# Fitting a nanobody to a HIT family protein

A histidine, whose ring can both pack against neighbours and form hydrogen bonds, sits in a loop of our target, a HIT family protein from Marinococcus. Around it lie hydrophobic residues, glutamates and arginines. The binder is a 126-residue nanobody, numbered sequentially along its chain rather than by an antibody scheme.

Target sequence: MMTSCVFCDWSLEPRQHVVIEHDTWAFLQLEEADRKGAVLEGAGVLIPKAHRETVFDLTPEEWHAMHALLQDVYQYMNDHYEPSGYTIGWNSGEIGGQHIRHAHMHVLPRYQDERLAGQGIRYMFKEGRNARALENHIRSLSYREDS

Starting nanobody: QVQLVESGGGSVQAGGSLRLSCAASGNVSSILDMGWFRQAPGKEREGVAALGTSGSYTYYADSVKGRFTVSLDNAKNTVYLQMNSLKPEDTALYYCAAAELSFLYYDFYEDFFDYWGQGTQVTVSA

The two are predicted to dock like this:
Amino acid sequence: MMTSCVFCDWSLEPRQHVVIEHDTWAFLQLEEADRKGAVLEGAGVLIPKAHRETVFDLTPEEWHAMHALLQDVYQYMNDHYEPSGYTIGWNSGEIGGQHIRHAHMHVLPRYQDERLAGQGIRYMFKEGRNARALENHIRSLSYREDS
Amino acid sequence: QVQLVESGGGSVQAGGSLRLSCAASGNVSSILDMGWFRQAPGKEREGVAALGTSGSYTYYADSVKGRFTVSLDNAKNTVYLQMNSLKPEDTALYYCAAAELSFLYYDFYEDFFDYWGQGTQVTVSA
């Protein structure tokens, strides 16, 4: 039996730390995210302990249990980082930006003084005018934005 | 400041192999991730493969999984991309990139890479 999943065997990456552990879930951070002033300061991931490849593979029981961990993460984040808000989400599949094939929910504390303060999940897609390259629609979508 | 110099590009027929190298110099101790991106004519640059300099994790795009292998020689500060079973759609300019942020939990997204090489051309003929 072989495995190379850092979310199944947490010791595989010595820079990752288990911050909060529940029965079927854990909240993990990388060491560099805990430094004051780091890019994505305080960011971490909630992971199911069972190896589910994407968020869509979570069981209803796992989904229900995640809520309790997220509340503990909220308390922890407020106590340790005092953020002004949060961006929370999943990437699913390579096209959606998922690079580790073990489901993980990002929790990104957000701060008033960060460069992109106030920009949410959709920001980069709108800035880049992220449209599909459908052949019959490309001509109408390729003009410059006027605003 | 970190400088990256790629080599090993060239022309090969479909089914062939190439090995790319990227030598890093300068303040290399600050680098946590290294990887490879590629850009085909008329397309956006895309991530191909990456690894953590700790040696504990790698990433591969689905389109290259099983065919490409990324590796690192820490003594030489050189990352390699072994490309096997090459296809015409692998034709692209291949860039080495390095980051001072670990992407272990985060998306393999080019805007997080701090340093870039000038690229080496790979051409795969049918």
């Amino acid at each position: 039996m072989m495995t190379s999943c850092v979310f199944c065997d947490w010791s595989l990456e010595p820079r990752q730390h288990v911050v909060i552990e529940h029965d079927t879930w854990a909240f993990l951070q990388l060491e560099e995210a805990d430094r004051k002033g780091a890019v994505l300061e305080g960011a971490g991931v909630l992971i199911p302990k069972a190896h589910r490849e994407t968020v869509f593979d979570l069981t209803p029981e796992e989904w229900h249990a995640m809520h309790a961990l997220l509340q503990d993460v909220y308390q922890y984040m407020n106590d340790h980082y005092e953020p002004s808000g949060y961006t929370i989400g999943w990437n699913s599949g390579e096209i959606g930006g998922q690079h580790i094939r073990h489901a993980h929910m990002h929790v990104l504390p957000r701060y008033q003084d960060e460069r992109l303060a106030g920009q949410g999940i959709r920001y980069m897609f709108k800035e880049g005018r992220n449209a599909r390259a459908l052949e019959n629609h490309i001509r109408s979508l390729s003009y410059r934005e006027d605003s | 400041q970190v400088q990256l110099v790629e080599s090993g590009g060239g022309s090969v027929q479909a089914g062939g192999s190439l090995r790319l190298s990227c030598a890093a110099s300068g303040n290399v101790s600050s680098i946590l991730d290294m990887g490879w991106f590629r850009q085909a004519p008329g397309k956006e640059r895309e991530g191909v493969a990456a690894l953590g300099t700790s040696g504990s994790y790698t990433y591969y795009a689905d389109s290259v999984k099983g065919r490409f292998t990324v590796s690192l020689d820490n003594a030489k500060n050189t990352v390699y991309l072994q490309m096997n079973s090459l296809k015409p759609e692998d034709t692209a300019l291949y860039y080495c990139a390095a980051a001072e942020l670990s992407f272990l939990y985060y998306d393999f997204y080019e805007d997080f890479f701090d340093y870039w090489g000038q690229g080496t051309q790979v051409t795969v003929s049918a």

Every structure and binding outcome here is a computed prediction, not a measurement.

At the start, the nanobody's CDR2 loop hydrogen-bonds to target E13 and R15, while CDR3 lays L104, Y105 and Y106 against a largely hydrophobic surface. Each variant makes replacements in the working design, the best nanobody so far, and is compared with it.

## 1. L32R and Y57H

With L32R in CDR1 and Y57H in CDR2, computed binding goes up. The leucine only grazes the target, whereas arginine forms salt bridges with target E31 and E32, which plausibly outweigh its closeness to the positive R15. Position 57 loses its hydrogen bond to R15, but binder T53 gains one. Both replacements enter the working design, their separate shares unknown.

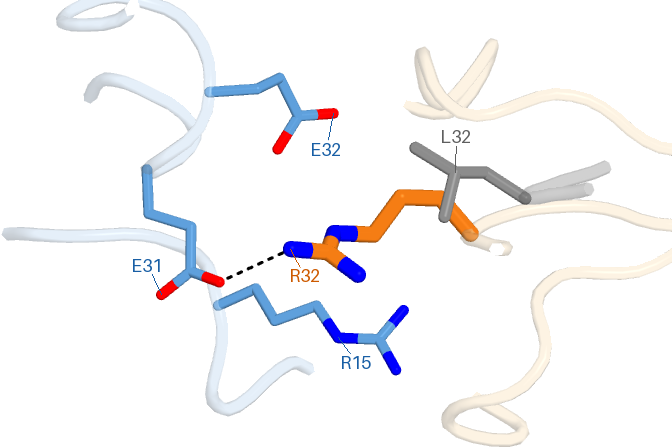
L32R beside target R15, E31 and E32, with the old side chain gray, the new one orange and target residues blue. Each close-up shows one of several predicted models, with close polar atoms joined by dashes; the text goes by what most predictions agree on, which may be fewer bonds.

## 2. S54T and S56D

The CDR2 pair S54T and S56D scores far below the working design. Both serines hydrogen-bond to target E13, and the variant has no reliable pose. Aspartate may repel that glutamate, though threonine's extra methyl could also interfere.

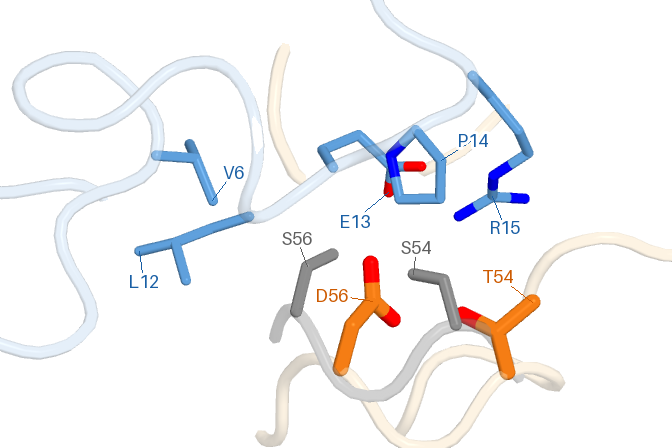
S54T and S56D near target E13, P14 and R15.

## 3. I31Y and Y105H

Combining I31Y in CDR1 with Y105H in CDR3 has a strongly negative predicted effect, leaving the placement uncertain. I31 hardly reaches the target, but Y105 nestles against target F7, L28, Q29, L30 and V45 and hydrogen-bonds to Q16. A smaller, more polar histidine may fill that space poorly, although the added bulk at 31 could contribute.

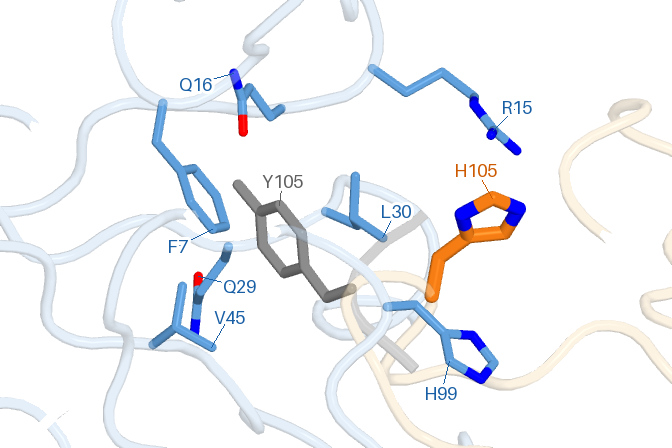
Y105H among target F7, Q16, Q29, L30 and V45.

## 4. Y105F and D107E

Y105F with D107E, both in CDR3, comes out far behind in the prediction. Phenylalanine lacks the hydroxyl that presumably bonds to target Q16, and glutamate lengthens a side chain at the edge of target G97 and H99. With no dependable pose, neither can be singled out.

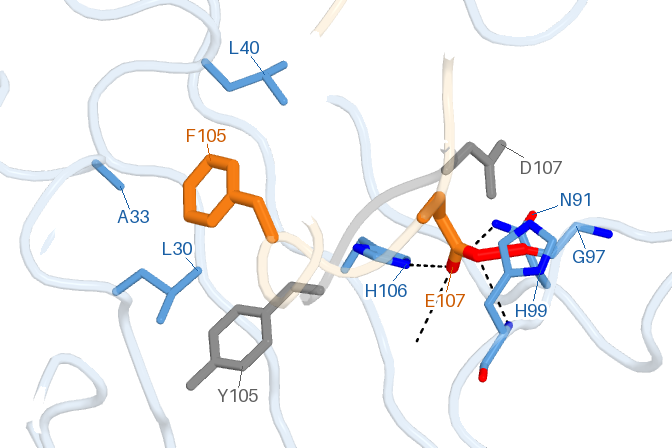
Y105F and D107E with target L30, N91, G97 and H99.

## 5. R32S and L104I

Computed binding drops sharply with R32S and L104I, and no convincing complex emerges. Serine cannot make the arginine's salt bridges. In CDR3, L104 rests on target V6, E13, L30 and I100 while its backbone bonds to H99, an arrangement that isoleucine's different branching might disturb.

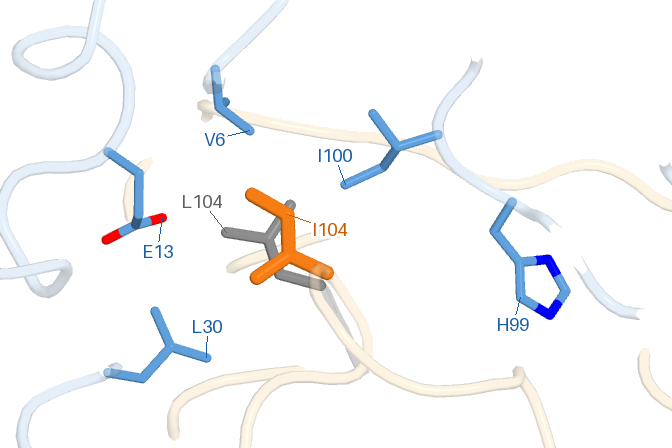
L104I beside target V6, E13, L30, H99 and I100.

## 6. L104Q and Y105F

For L104Q plus Y105F, the predicted effect is heavily negative. The variant puts a polar amide against target V6 and I100 and removes the neighbouring tyrosine's hydroxyl. Either might explain why the nanobody finds no settled position.

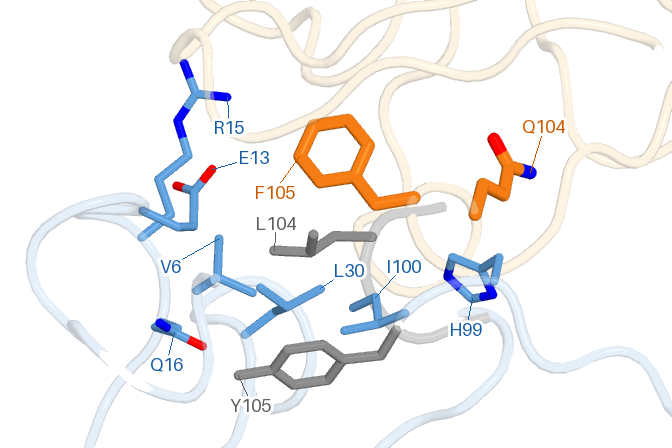
L104Q and Y105F laid onto the earlier design's pose, near target V6, Q16, L30 and I100.

## 7. S102V and D107L

The CDR3 replacements S102V and D107L score well below the working design, with no trustworthy pose. S102 bonds to target E32 through its backbone, so a branched side chain may crowd that close approach. Leucine at 107 also removes a polar group near target H99.

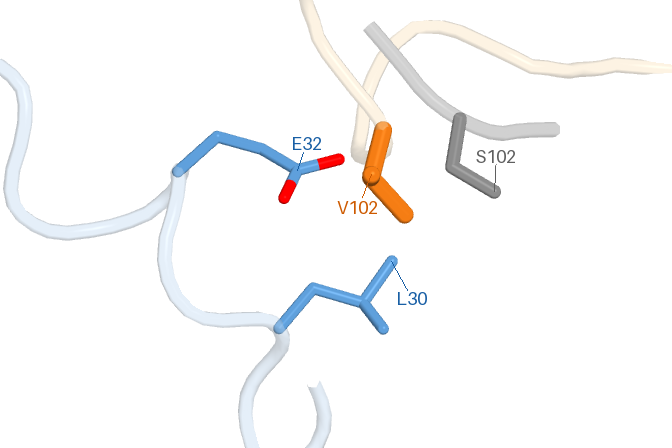
S102V laid onto the earlier design's pose, beside target L30 and E32.

## 8. Y106F

Y106F in CDR3 leaves computed binding about level. Like tyrosine, phenylalanine lies against target L40 and H106 and keeps the backbone hydrogen bond to H99, so the hydroxyl appears dispensable. The working design retains tyrosine.

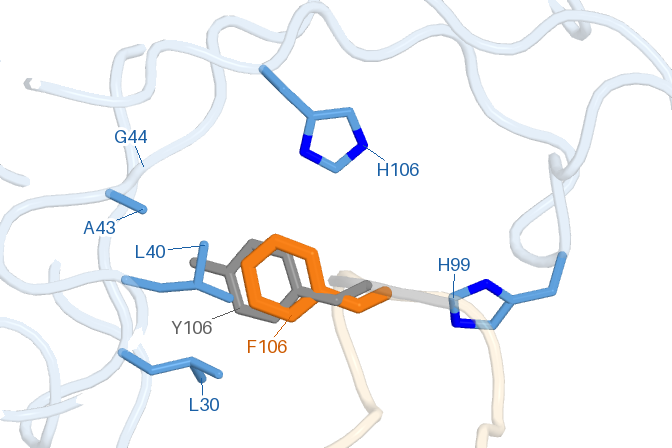
Y106F with target L40, H99 and H106.

## 9. S102D

S102D alone sends computed binding steeply down, and the pose becomes unreliable. Aspartate is larger than serine and brings negative charge to a position whose backbone bonds to target E32. Crowding, repulsion or both are likely causes.

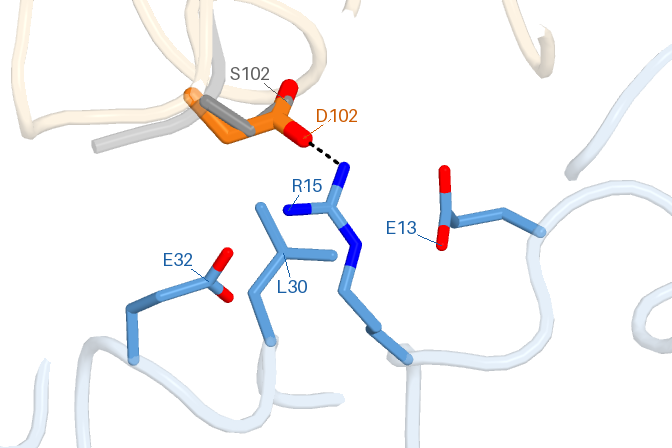
S102D near target E13, R15, L30 and E32.

## 10. S54N and S102T

Together, S54N and S102T fall far behind in the prediction, without a credible pose. Both remain polar but enlarge serines that bond to target glutamates, E13 and E32 respectively. Limited room would fit every result at these positions, though this pair cannot show which matters.

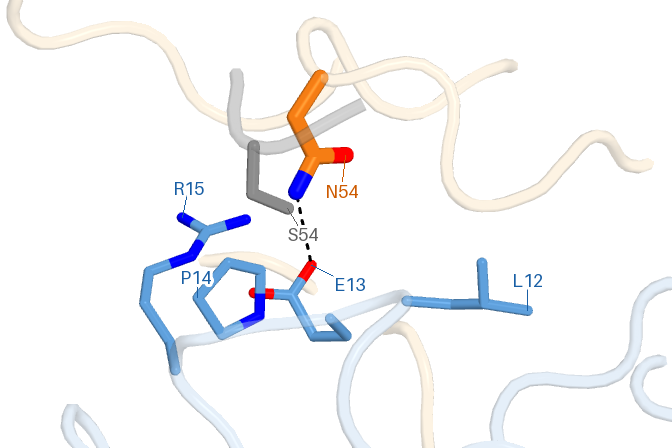
S54N beside target L12, E13, P14 and R15.

## 11. D114L

D114L in CDR3 comes out ahead in the prediction and joins the working design. Neither side chain touches the target consistently, and binder L101 and L104 lose their packing on target V39 and L30 respectively. The contacts do not explain the gain.

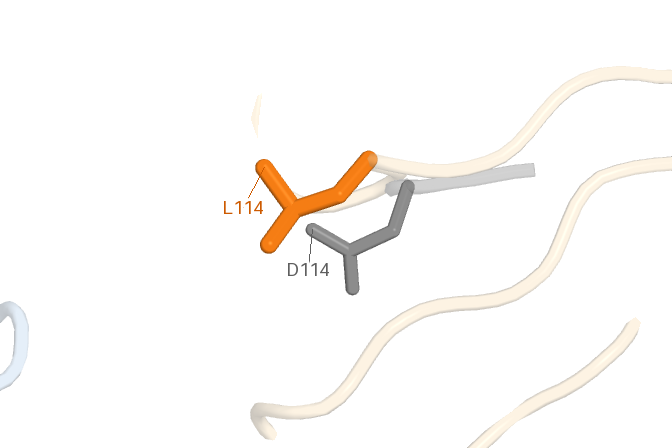
D114L, with no target residue close enough to be drawn.

## 12. S56F and L104Y

With S56F and L104Y, computed binding goes down by a wide margin. The pose shifts, and F56 leans on target L12, giving up the hydrogen bond to E13. Y104 keeps target V6 and I100 but loses E13 and the backbone bond to H99. Binder S102 also lets go of target E32. Despite new contacts elsewhere, the rings seem too bulky for the original fit.

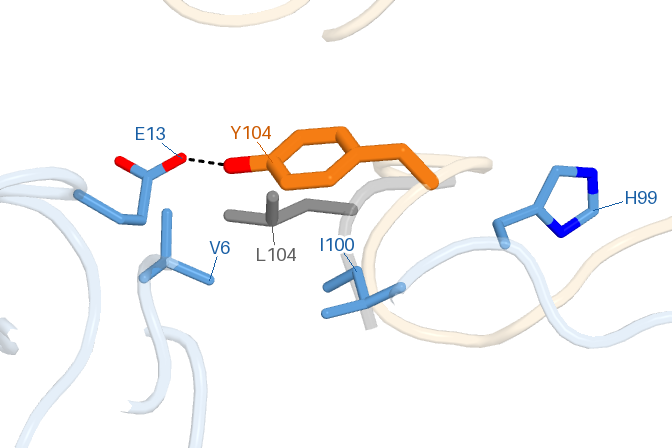
L104Y near target V6, E13, H99 and I100, with the old binder laid onto the new pose.

## 13. L101I and D107N

The predicted effect of L101I and D107N in CDR3 is positive, and both are carried forward. Position 101 moves from target E32 and L40 to V39, while binder F112 picks up L40. Where D107 touches target G97, the neutral N107 rests on H99 and makes a backbone hydrogen bond to it, as binder Y106 loses its own. This redistribution may give a snugger fit, but credit belongs to the pair.

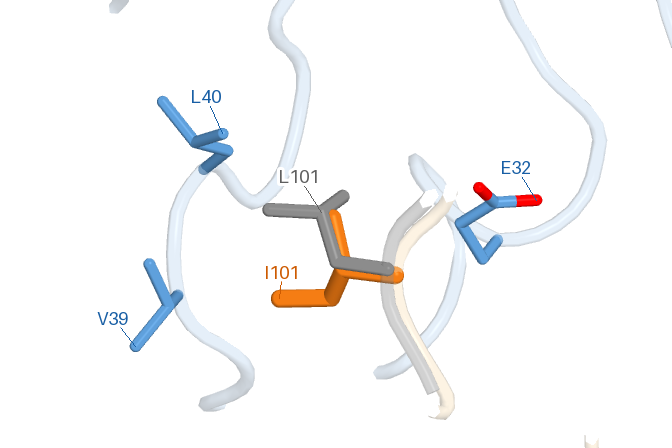
L101I beside target E32, V39 and L40.

## 14. R32K and T53E

R32K with T53E in CDR2 scores far below the working design. Lysine keeps the salt bridge to target E31 but not to E32, perhaps because it lacks arginine's broad, forked tip. E53 turns a hydrogen bond with target R15 into a salt bridge, and binder N107 rearranges its bonds around target H99. An extra charge pair is evidently no guarantee of improvement.

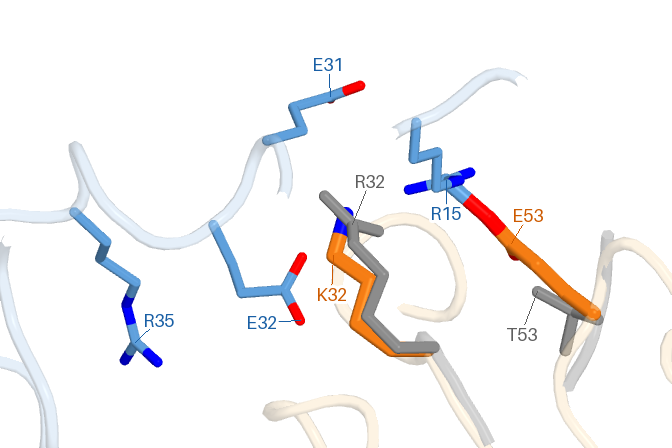
R32K and T53E among target R15, E31, E32 and R35.

## 15. R32G

Computed binding goes down with R32G. Both salt bridges vanish, as do the hydrogen bonds from binder T53 to target R15 and from binder N107 to target H99. This single replacement suggests that arginine earns its place despite the nearby positive charges of target R15 and R35.

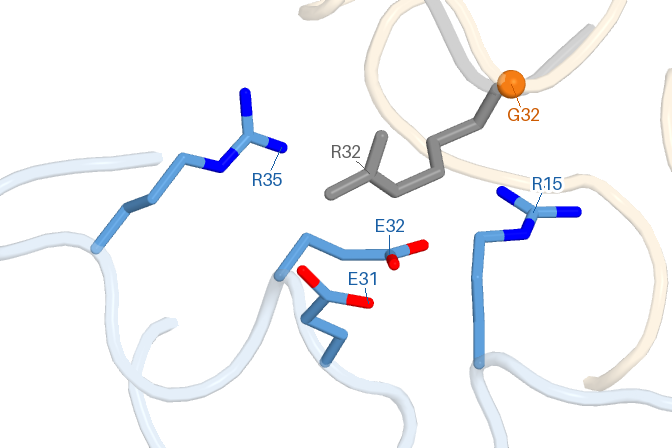
R32G with target R15, E31, E32 and R35.

## 16. I101G

I101G has a large negative predicted effect. Glycine gives up the packing on target V39, and binder N107 slips from target H99 to G97. A new salt bridge between binder E44 and target R129 does not compensate. Lost hydrophobic contact and a floppier CDR3 are both plausible reasons.

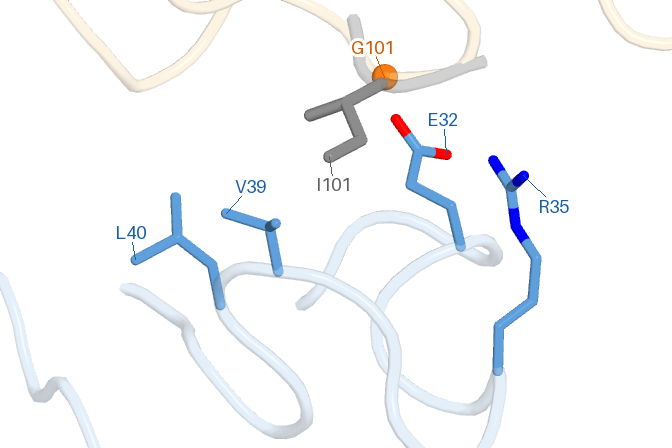
I101G near target E32, R35, V39 and L40.

## What this target wants

The best design is variant 13, carrying L32R, Y57H, L101I, D107N and D114L. It comes out far ahead of the start in the prediction, with a moderately confident interface.

Final nanobody: QVQLVESGGGSVQAGGSLRLSCAASGNVSSIRDMGWFRQAPGKEREGVAALGTSGSHTYYADSVKGRFTVSLDNAKNTVYLQMNSLKPEDTALYYCAAAEISFLYYNFYEDFFLYWGQGTQVTVSA

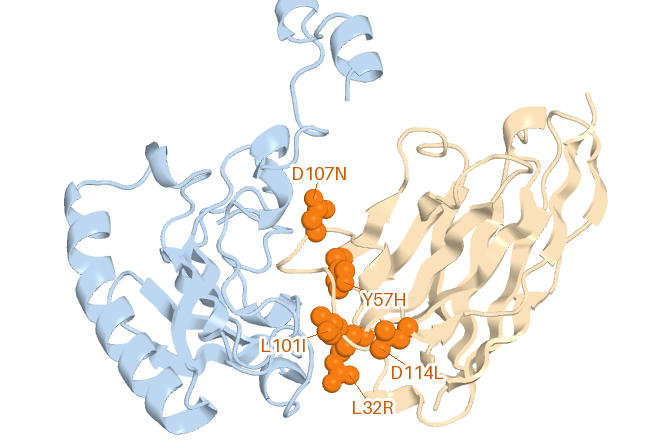
The final complex, target pale blue and nanobody pale orange, with side chains that differ from the start as orange spheres.

The predictions favor a CDR3 with hydrophobic anchors: isoleucine at 101 on target V39, leucine at 104 on target V6 and I100, tyrosine at 105 reaching target Q16, and either tyrosine or phenylalanine at 106 on target L40 and H106. Asparagine at 107 suits target H99, and leucine is preferred to aspartate at 114 for unclear reasons.

On the polar side, they favor arginine at 32 bridging target E31 and E32, with small serines at 54 and 56 for target E13 and at 102 for target E32. The clearest things to avoid are glycine at 32 or 101 and aspartate at 102. Enlarging the serines in other ways or altering 104 or 105 also looks risky, though that evidence comes only from paired replacements.